The target was UPF0342 protein QX99_01092 from Weissella, or possibly one domain of it.

Target sequence: MINIYDNVNAVATDLRETAQYKTLRDAVEALNGNAEAKAVFQRFQQAQMEINQSMQAGQEPAPEQVGAWQEIAGEMDKHDALKTMMEAEQAVNQLLMEINNIITKPIAELYGQD

The site was mostly helical. It ran from F44, Q48, I51 and M55 through a loop spanning G58 to P61, continued along V66, W69, A73 and M76, and extended to L82, M86, E89, N93 and L96. It therefore offered plenty of nonpolar surface, interspersed with amides and acids.

The starting design, an 88-residue minibinder: SSSSSSSERRRARLLIAHAILDAASYEMPGSGVNSEEVRRRAEELLEEALRIVGAEEFRRQFARLEESAYGPLIPDWLKRLAERVASR

Structure prediction before any mutation:
């Protein structure tokens, strides 16, 4: 009897041991210790959410919202802690995408895809 | 063709603006968004806009957005993608 979730849990355990995960963990800890950078990151997330809500409602965001979002993104570039965290997130996301491609390959093969 | 309605042009503009905002969120710090998924969604939005208004109006709407507050947000890869979509 096959239990796919045991293997999936083992992958999650192994993920914690990857360089990508450890780098992200350290970067998140560093960001949490930098109140100024963390506050900028939270404002960016809020601004992005508001824009996404407008677009999902079929409404163009106000030009002021677009400009504010761009300005906050510029402030994020001034914080090494945020740049480090974002690079680490991208590395983890790349790893997760590679894992997903491996897992889904048998389905793609049914349709003659690699 | 040139026969697209005001409503269709507005819907196409919203789709293109959405693709620009998605692409910009990927280019901004702290996004965490998967780059391949962002590109795929952007292409889908641009193709829908093209389907609604046709290639000529699609190019006009994209140029207008380039001249607007959205202009600085448009990465080069999205400009190239829009050109590929409009040439189909």
């Amino acid at each position: 009897m096959i239990n796919i979730y045991d293997n999936v849990n083992a992958v999650a355990t192994d993920l914690r041991e990857t360089a990508q995960y450890k780098t992200l963990r350290d970067a998140v800890e560093a960001l949490n210790g930098n109140a100024e950078a963390k506050a900028v990151f939270q404002r960016f997330q809020q601004a992005q959410m508001e824009i996404n809500q407008s677009m999902q409602a079929g409404q163009e965001p106000a030009p002021e919202q677009v400009g504010a979002w761009q300005e906050i993104a510029g402030e994020m570039d001034k914080h090494d802690a945020l740049k480090t965290m974002m690079e680490a997130e991208q590395a983890v996301n790349q790893l997760l995408m590679e894992i997903n491609n491996i897992i889904t390959k048998p389905i793609a093969e049914l349709y003659g895809q690699d | 063709s040139s026969s697209s309605s005001s409503s269709e042009r507005r819907r196409a503009r919203l789709l293109i603006a959405h693709a620009i905002l998605d692409a910009a969120s990927y280019e901004m710090p702290g996004s965490g968004v998967n780059s391949e998924e962002v590109r795929r969604r952007a292409e889908e939005l641009l193709e829908e806009a093209l389907r609604i208004v046709g290639a000529e109006e699609f190019r006009r709407q994209f140029a207008r957005l380039e001249e607007s507050a959205y202009g600085p947000l448009i990465p080069d890869w999205l400009k190239r993608l829009a050109e590929r979509v409009a040439s189909r």

All structures and binding outcomes described here came from computational prediction, and none was measured. Each variant was built on the template, meaning the best design up to that point, and compared with it. The first template was the starting design, which could not be placed on the target with confidence.

The first variant combined R13E and L21K in helix 1 of the binder, and it underperformed in silico. One change reversed a charge and the other put a charge in place of a hydrophobic side chain. With neither design reliably docked, no contact could account for the result.

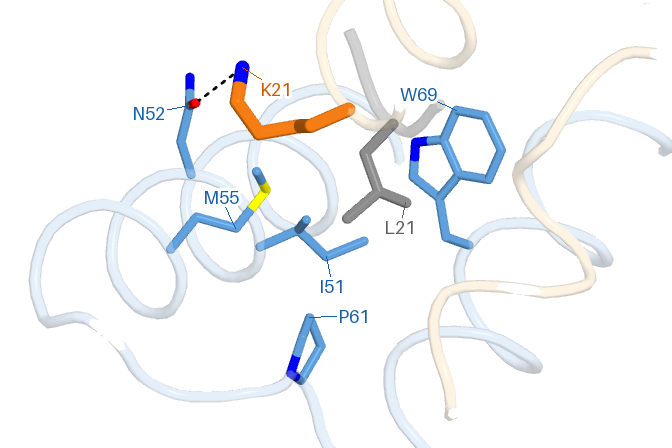
L21K near target I51, M55 and W69, with the old side chain in gray, the new one in orange and target residues in blue. Each close-up shows one of several predicted models, with close polar atoms joined by dashes; the description keeps to bonds found in a majority of the models.

With P29A, S31Y and L73F, all in binder loops, predicted binding was weaker. The variant gave up a rigid proline and gained two aromatic rings, but its position on the target remained uncertain.

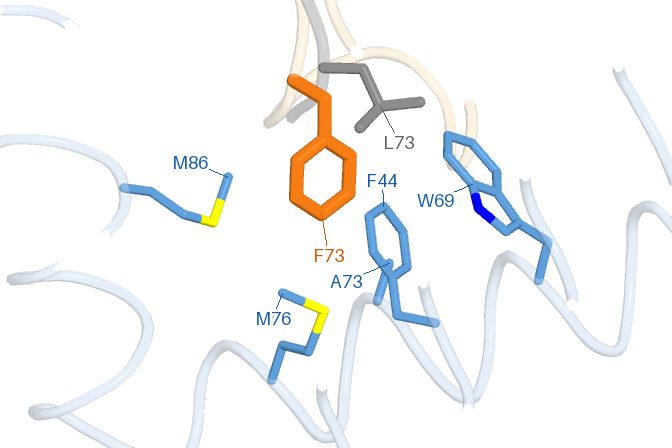
L73F with target F44, W69 and M76, the old binder laid onto the new pose.

A24E in helix 1, paired with M28V in the following loop, also underperformed in silico. A small side chain became an acid and a flexible methionine became short and branched, with no dependable pose to show whether either mattered.

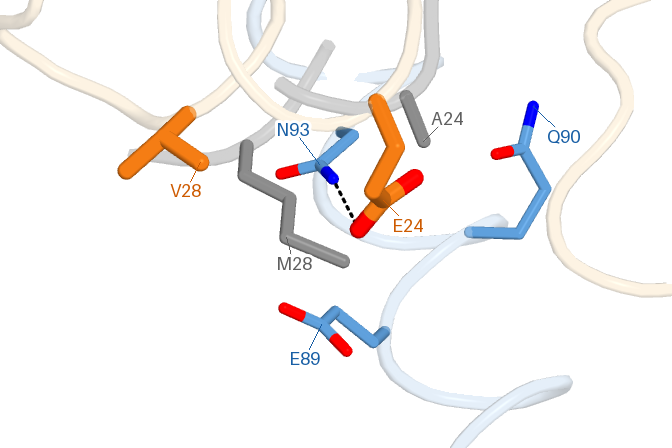
M28V and A24E with target E89, Q90 and N93, the old binder laid onto the new pose.

N34L left predicted binding about the same. Exchanging this loop amide for a hydrophobic side chain of similar size did not settle the binder onto the target.

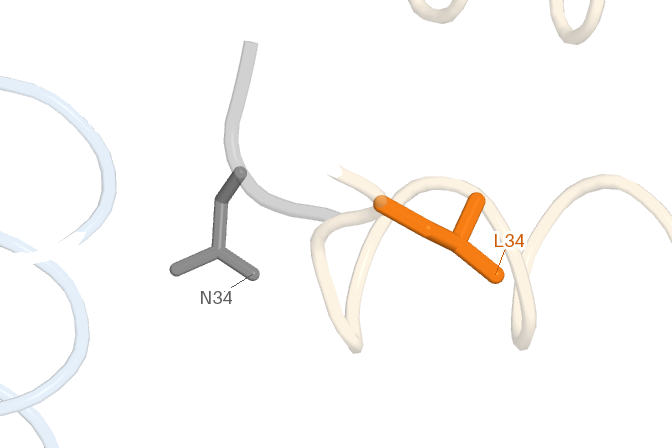
N34L, with the old binder laid onto the new pose and no target residue close enough to draw.

Next came R13D, A17L and G32N, for which predicted binding was weaker. They reversed a charge and added bulk in helix 1, and removed a loop glycine. The docking stayed ambiguous, and the three effects could not be separated.

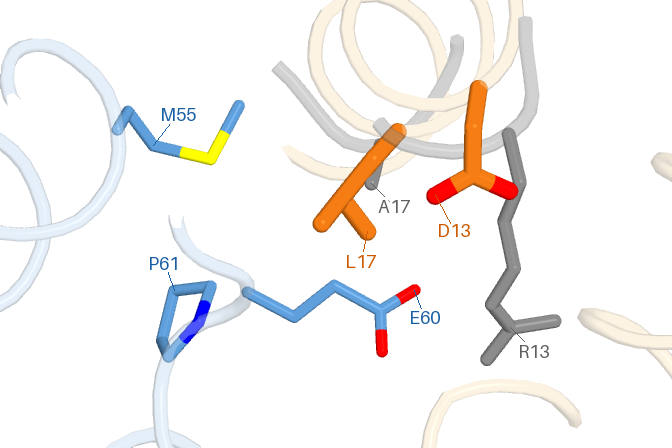
A17L and R13D near target M55, E60 and P61.

Y26W performed much like the template in silico. The larger ring in helix 1, which lacked the tyrosine hydroxyl, brought no well-defined interface.

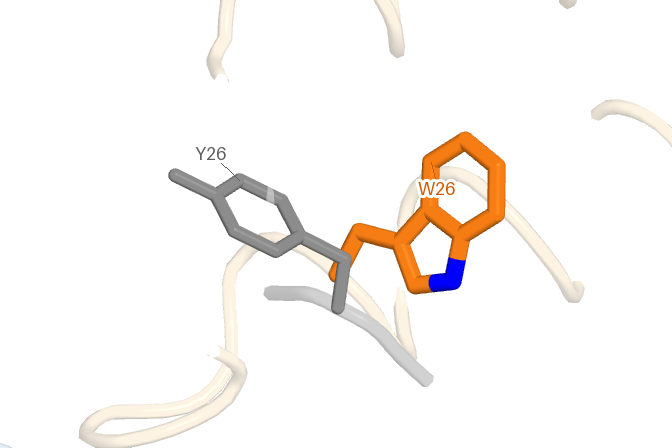
Y26W, with no target residue close enough to draw.

S25R and L73R together weakened predicted binding. They placed long, positive side chains in helix 1 and in a loop, though without a trustworthy pose the cause was unclear.

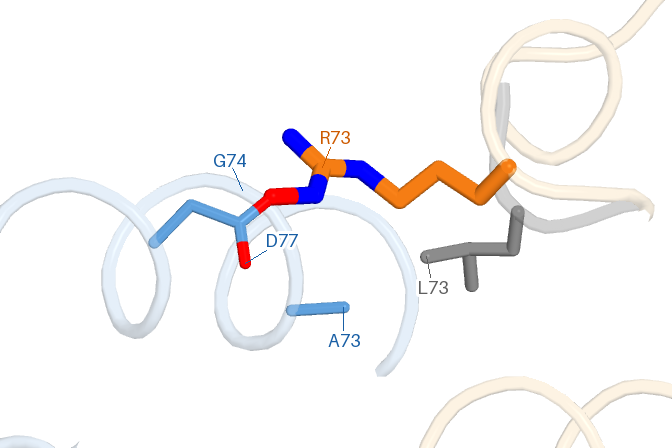
L73R with target A73, G74 and D77, the old binder laid onto the new pose.

For H18E and S31D, predicted binding hardly moved. The two added acids, one in helix 1 and one in a loop, left the binder's placement unresolved.

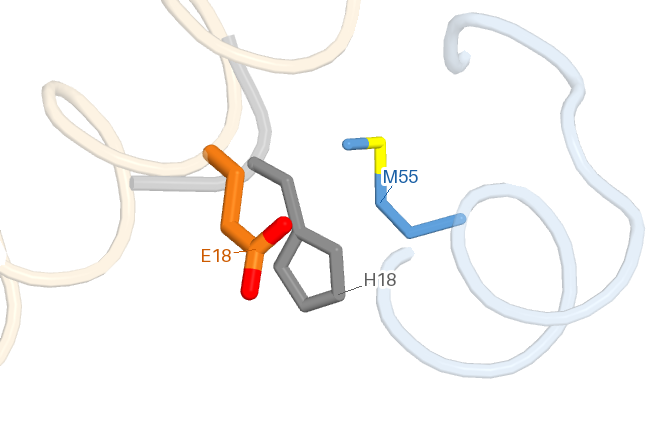
H18E near target M55.

The variant carrying M28F, Y70F and L73F underperformed in silico. Phenylalanine often packs well on nonpolar surfaces, but placing it at three loop positions yielded no convincing complex.

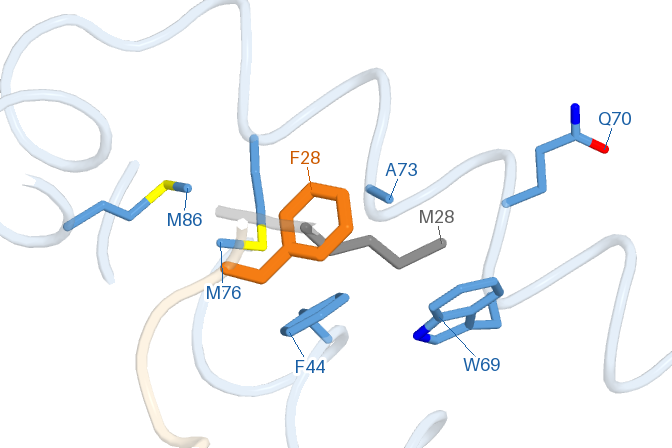
M28F among target F44, W69, A73 and M76.

S35P made no appreciable difference to predicted binding. Proline is often tolerated at the start of a helix, here helix 2, but there were still no reliable contacts to interpret. The starting design remained the template.

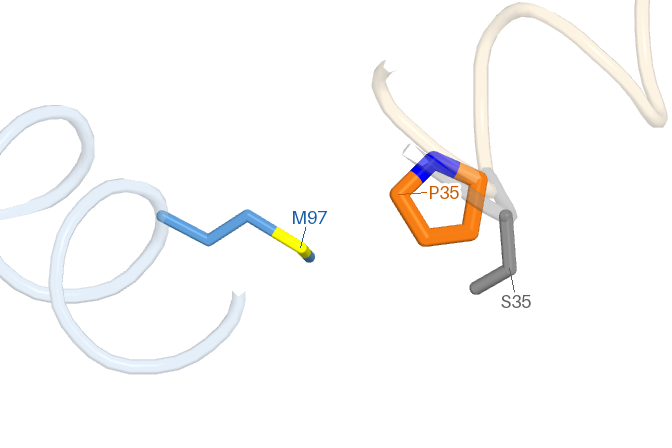
S35P near target M97.

With S31G, R64D and Y70L, predicted binding was stronger, and a confident pose emerged. The binder's L70, in a loop, rested against target V66, a natural pairing of two aliphatic side chains. Neither G31 in its loop nor D64 in helix 3 touched the target consistently. The leucine may have fitted better than an aromatic ring, but the other changes could have acted through the binder's conformation or charge, so none could be credited alone. All three were carried into the new template.

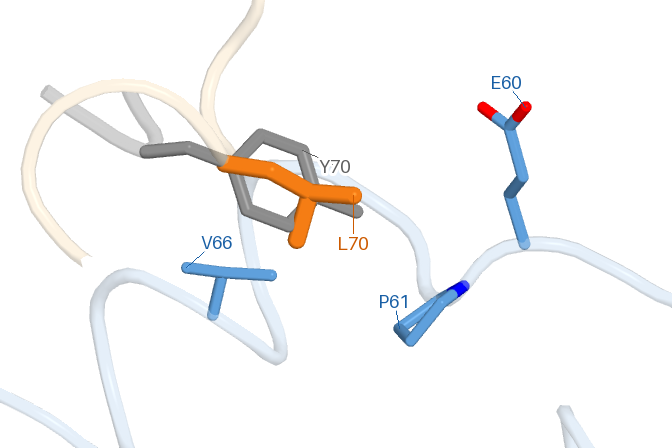
Y70L near target E60, P61 and V66.

On that template, R13A, A24E and V33F underperformed in silico, and the pose became uncertain again. In helix 1, R13 had lain against target E60 and formed a salt bridge with it, while A24 had packed against target W69. The binder's loop residue V33 had contacted target N93. Alanine could not keep the salt bridge, glutamate would have brought a charge up to the tryptophan ring, and phenylalanine needed more room than valine. Any of these might have contributed. In hindsight, the salt bridge also offered a possible reason for the earlier results with R13E and R13D, which would have set acid against acid in this pose.

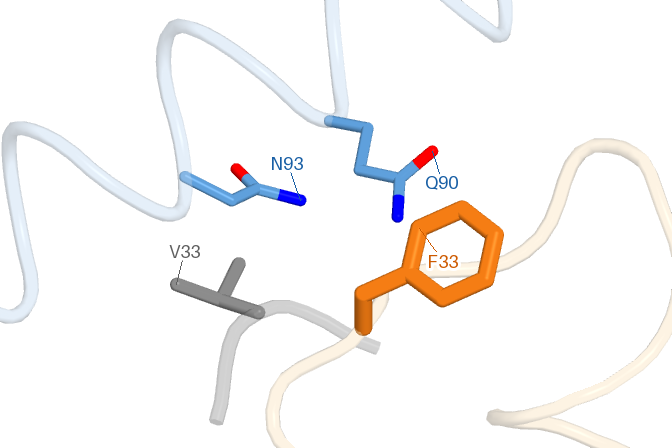
V33F with target Q90 and N93, the variant laid onto the earlier design's pose.

Predicted binding was far weaker with L21A, V33I and L65Q, and the binder no longer docked convincingly. Its L21 had sat against target I51, M55 and P61, a hydrophobic patch that alanine would cover poorly. V33 had met target N93, and L65 in helix 3 had only grazed target E60. Loss of the leucine's packing seemed the likeliest cause, in keeping with the earlier variant containing L21K, although neither change was tested alone.

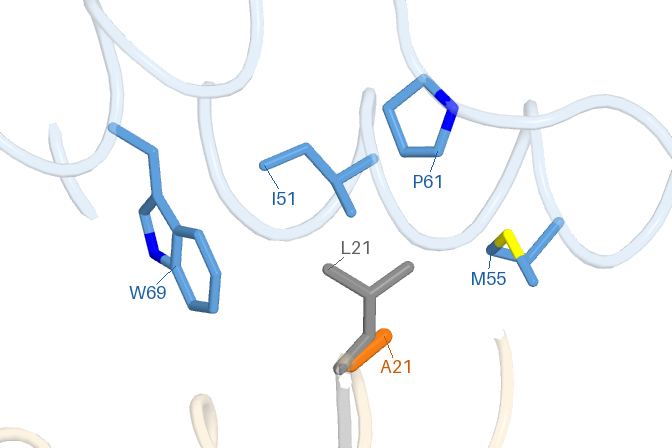
L21A with target I51, M55, P61 and W69, the variant laid onto the earlier design's pose.

A17P on its own underperformed by a wide margin in silico. The alanine had made only glancing contact with target M55 and E60, so there was little direct packing to lose, yet no reliable pose survived. Proline lacks the backbone NH needed in the middle of a helix, and it probably distorted helix 1, which also carried R13 and L21.

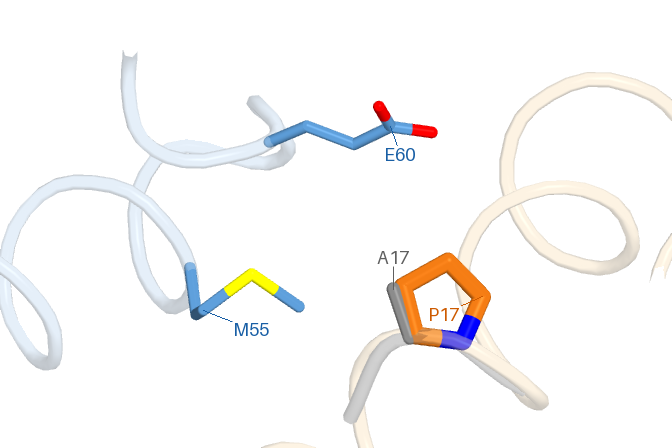
A17P with target M55 and E60, the variant laid onto the earlier design's pose.

A17F, at the same position, outperformed the template in silico. Where alanine had scarcely reached the target, the ring packed against M55, E60, P61 and V66, apparently filling unused space while preserving the helix. The earlier A17L had also added bulk, but in a different template and alongside R13D and G32N, so it said little about leucine itself.

The pose shifted as well. Binder L14 came onto target M55, Y26 gained a hydrogen bond to target N93, and P29 met target L82. In exchange, binder L21, S25 and A69 lost their packing on target P61, W69 and P63, respectively. The gain thus belonged to one change but may have reflected the reseating of the whole interface. A17F was kept in the template.

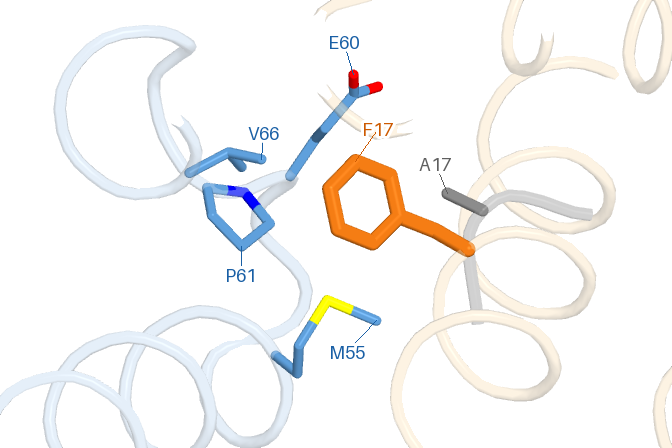
A17F with target M55, E60, P61 and V66.

With H18R and L21F in helix 1, predicted binding was far stronger. R18 packed against target M55 as the histidine had, presumably through the aliphatic part of its side chain. F21 retained the leucine's contacts with target I51, M55 and W69 and also reached Q48. Elsewhere, binder V33 lost its contact with target N93. Fuller coverage of the hydrophobic patch by the ring was a plausible explanation, consistent with the weaker predictions for variants bearing alanine or lysine there, but a contribution from the arginine could not be excluded. Both changes were kept.

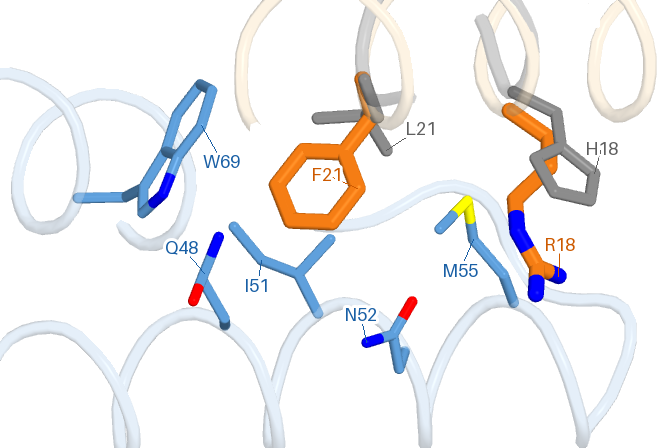
L21F and H18R with target Q48, I51, N52, M55 and W69.

That variant was the best of the run. It carried A17F, H18R, L21F, S31G, R64D and Y70L, had a confidently modelled interface, and far outperformed the starting design in silico.

Final sequence: SSSSSSSERRRARLLIFRAIFDAASYEMPGGGVNSEEVRRRAEELLEEALRIVGAEEFRRQFADLEESALGPLIPDWLKRLAERVASR

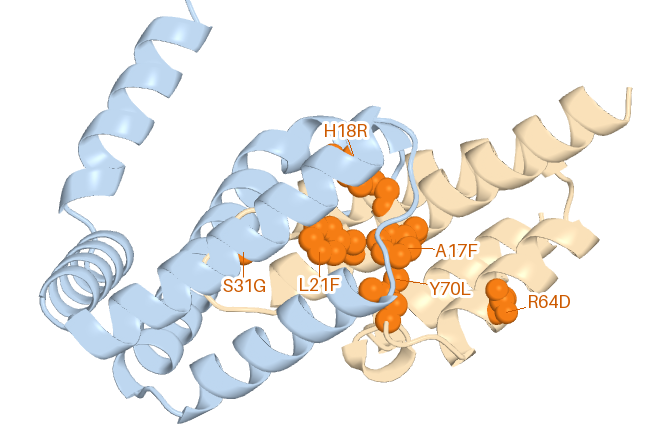
The whole final complex, with the target in pale blue, the binder in pale orange and side chains that differ from the start as orange spheres.

Overall, the predictions favored an unbroken helix 1 presenting large hydrophobic side chains to target I51, M55, P61, V66 and W69. Phenylalanine at binder position 17 had the most direct support, while phenylalanine at 21 was favored in company with R18, which lay on target M55. Beside them, the positive R13 paired with target E60, and L14 packed on target G58 and E60.

The binder's loops supplied mostly nonpolar contacts. M28 lay against target F44, W69 and A73, P29 against M76, L82 and M86, and V33 against E89, V92 and L96. Binder A69 and L70 covered target V66, and L73 met target W69 and Q70. Hydrogen bonds completed the modelled interface, from the binder's S25 to target Q48, from Y26 and S35 to target N93, and from the G30 backbone to target E89, although the importance of these contacts was not established individually.

The clearest thing to avoid was proline at position 17. More tentatively, because the changes came in groups, the predictions went against losing the positive charge at 13, a small or charged side chain at 21, an acid at 24, enlarging V33, and replacing M28 or L73 with the residues tried.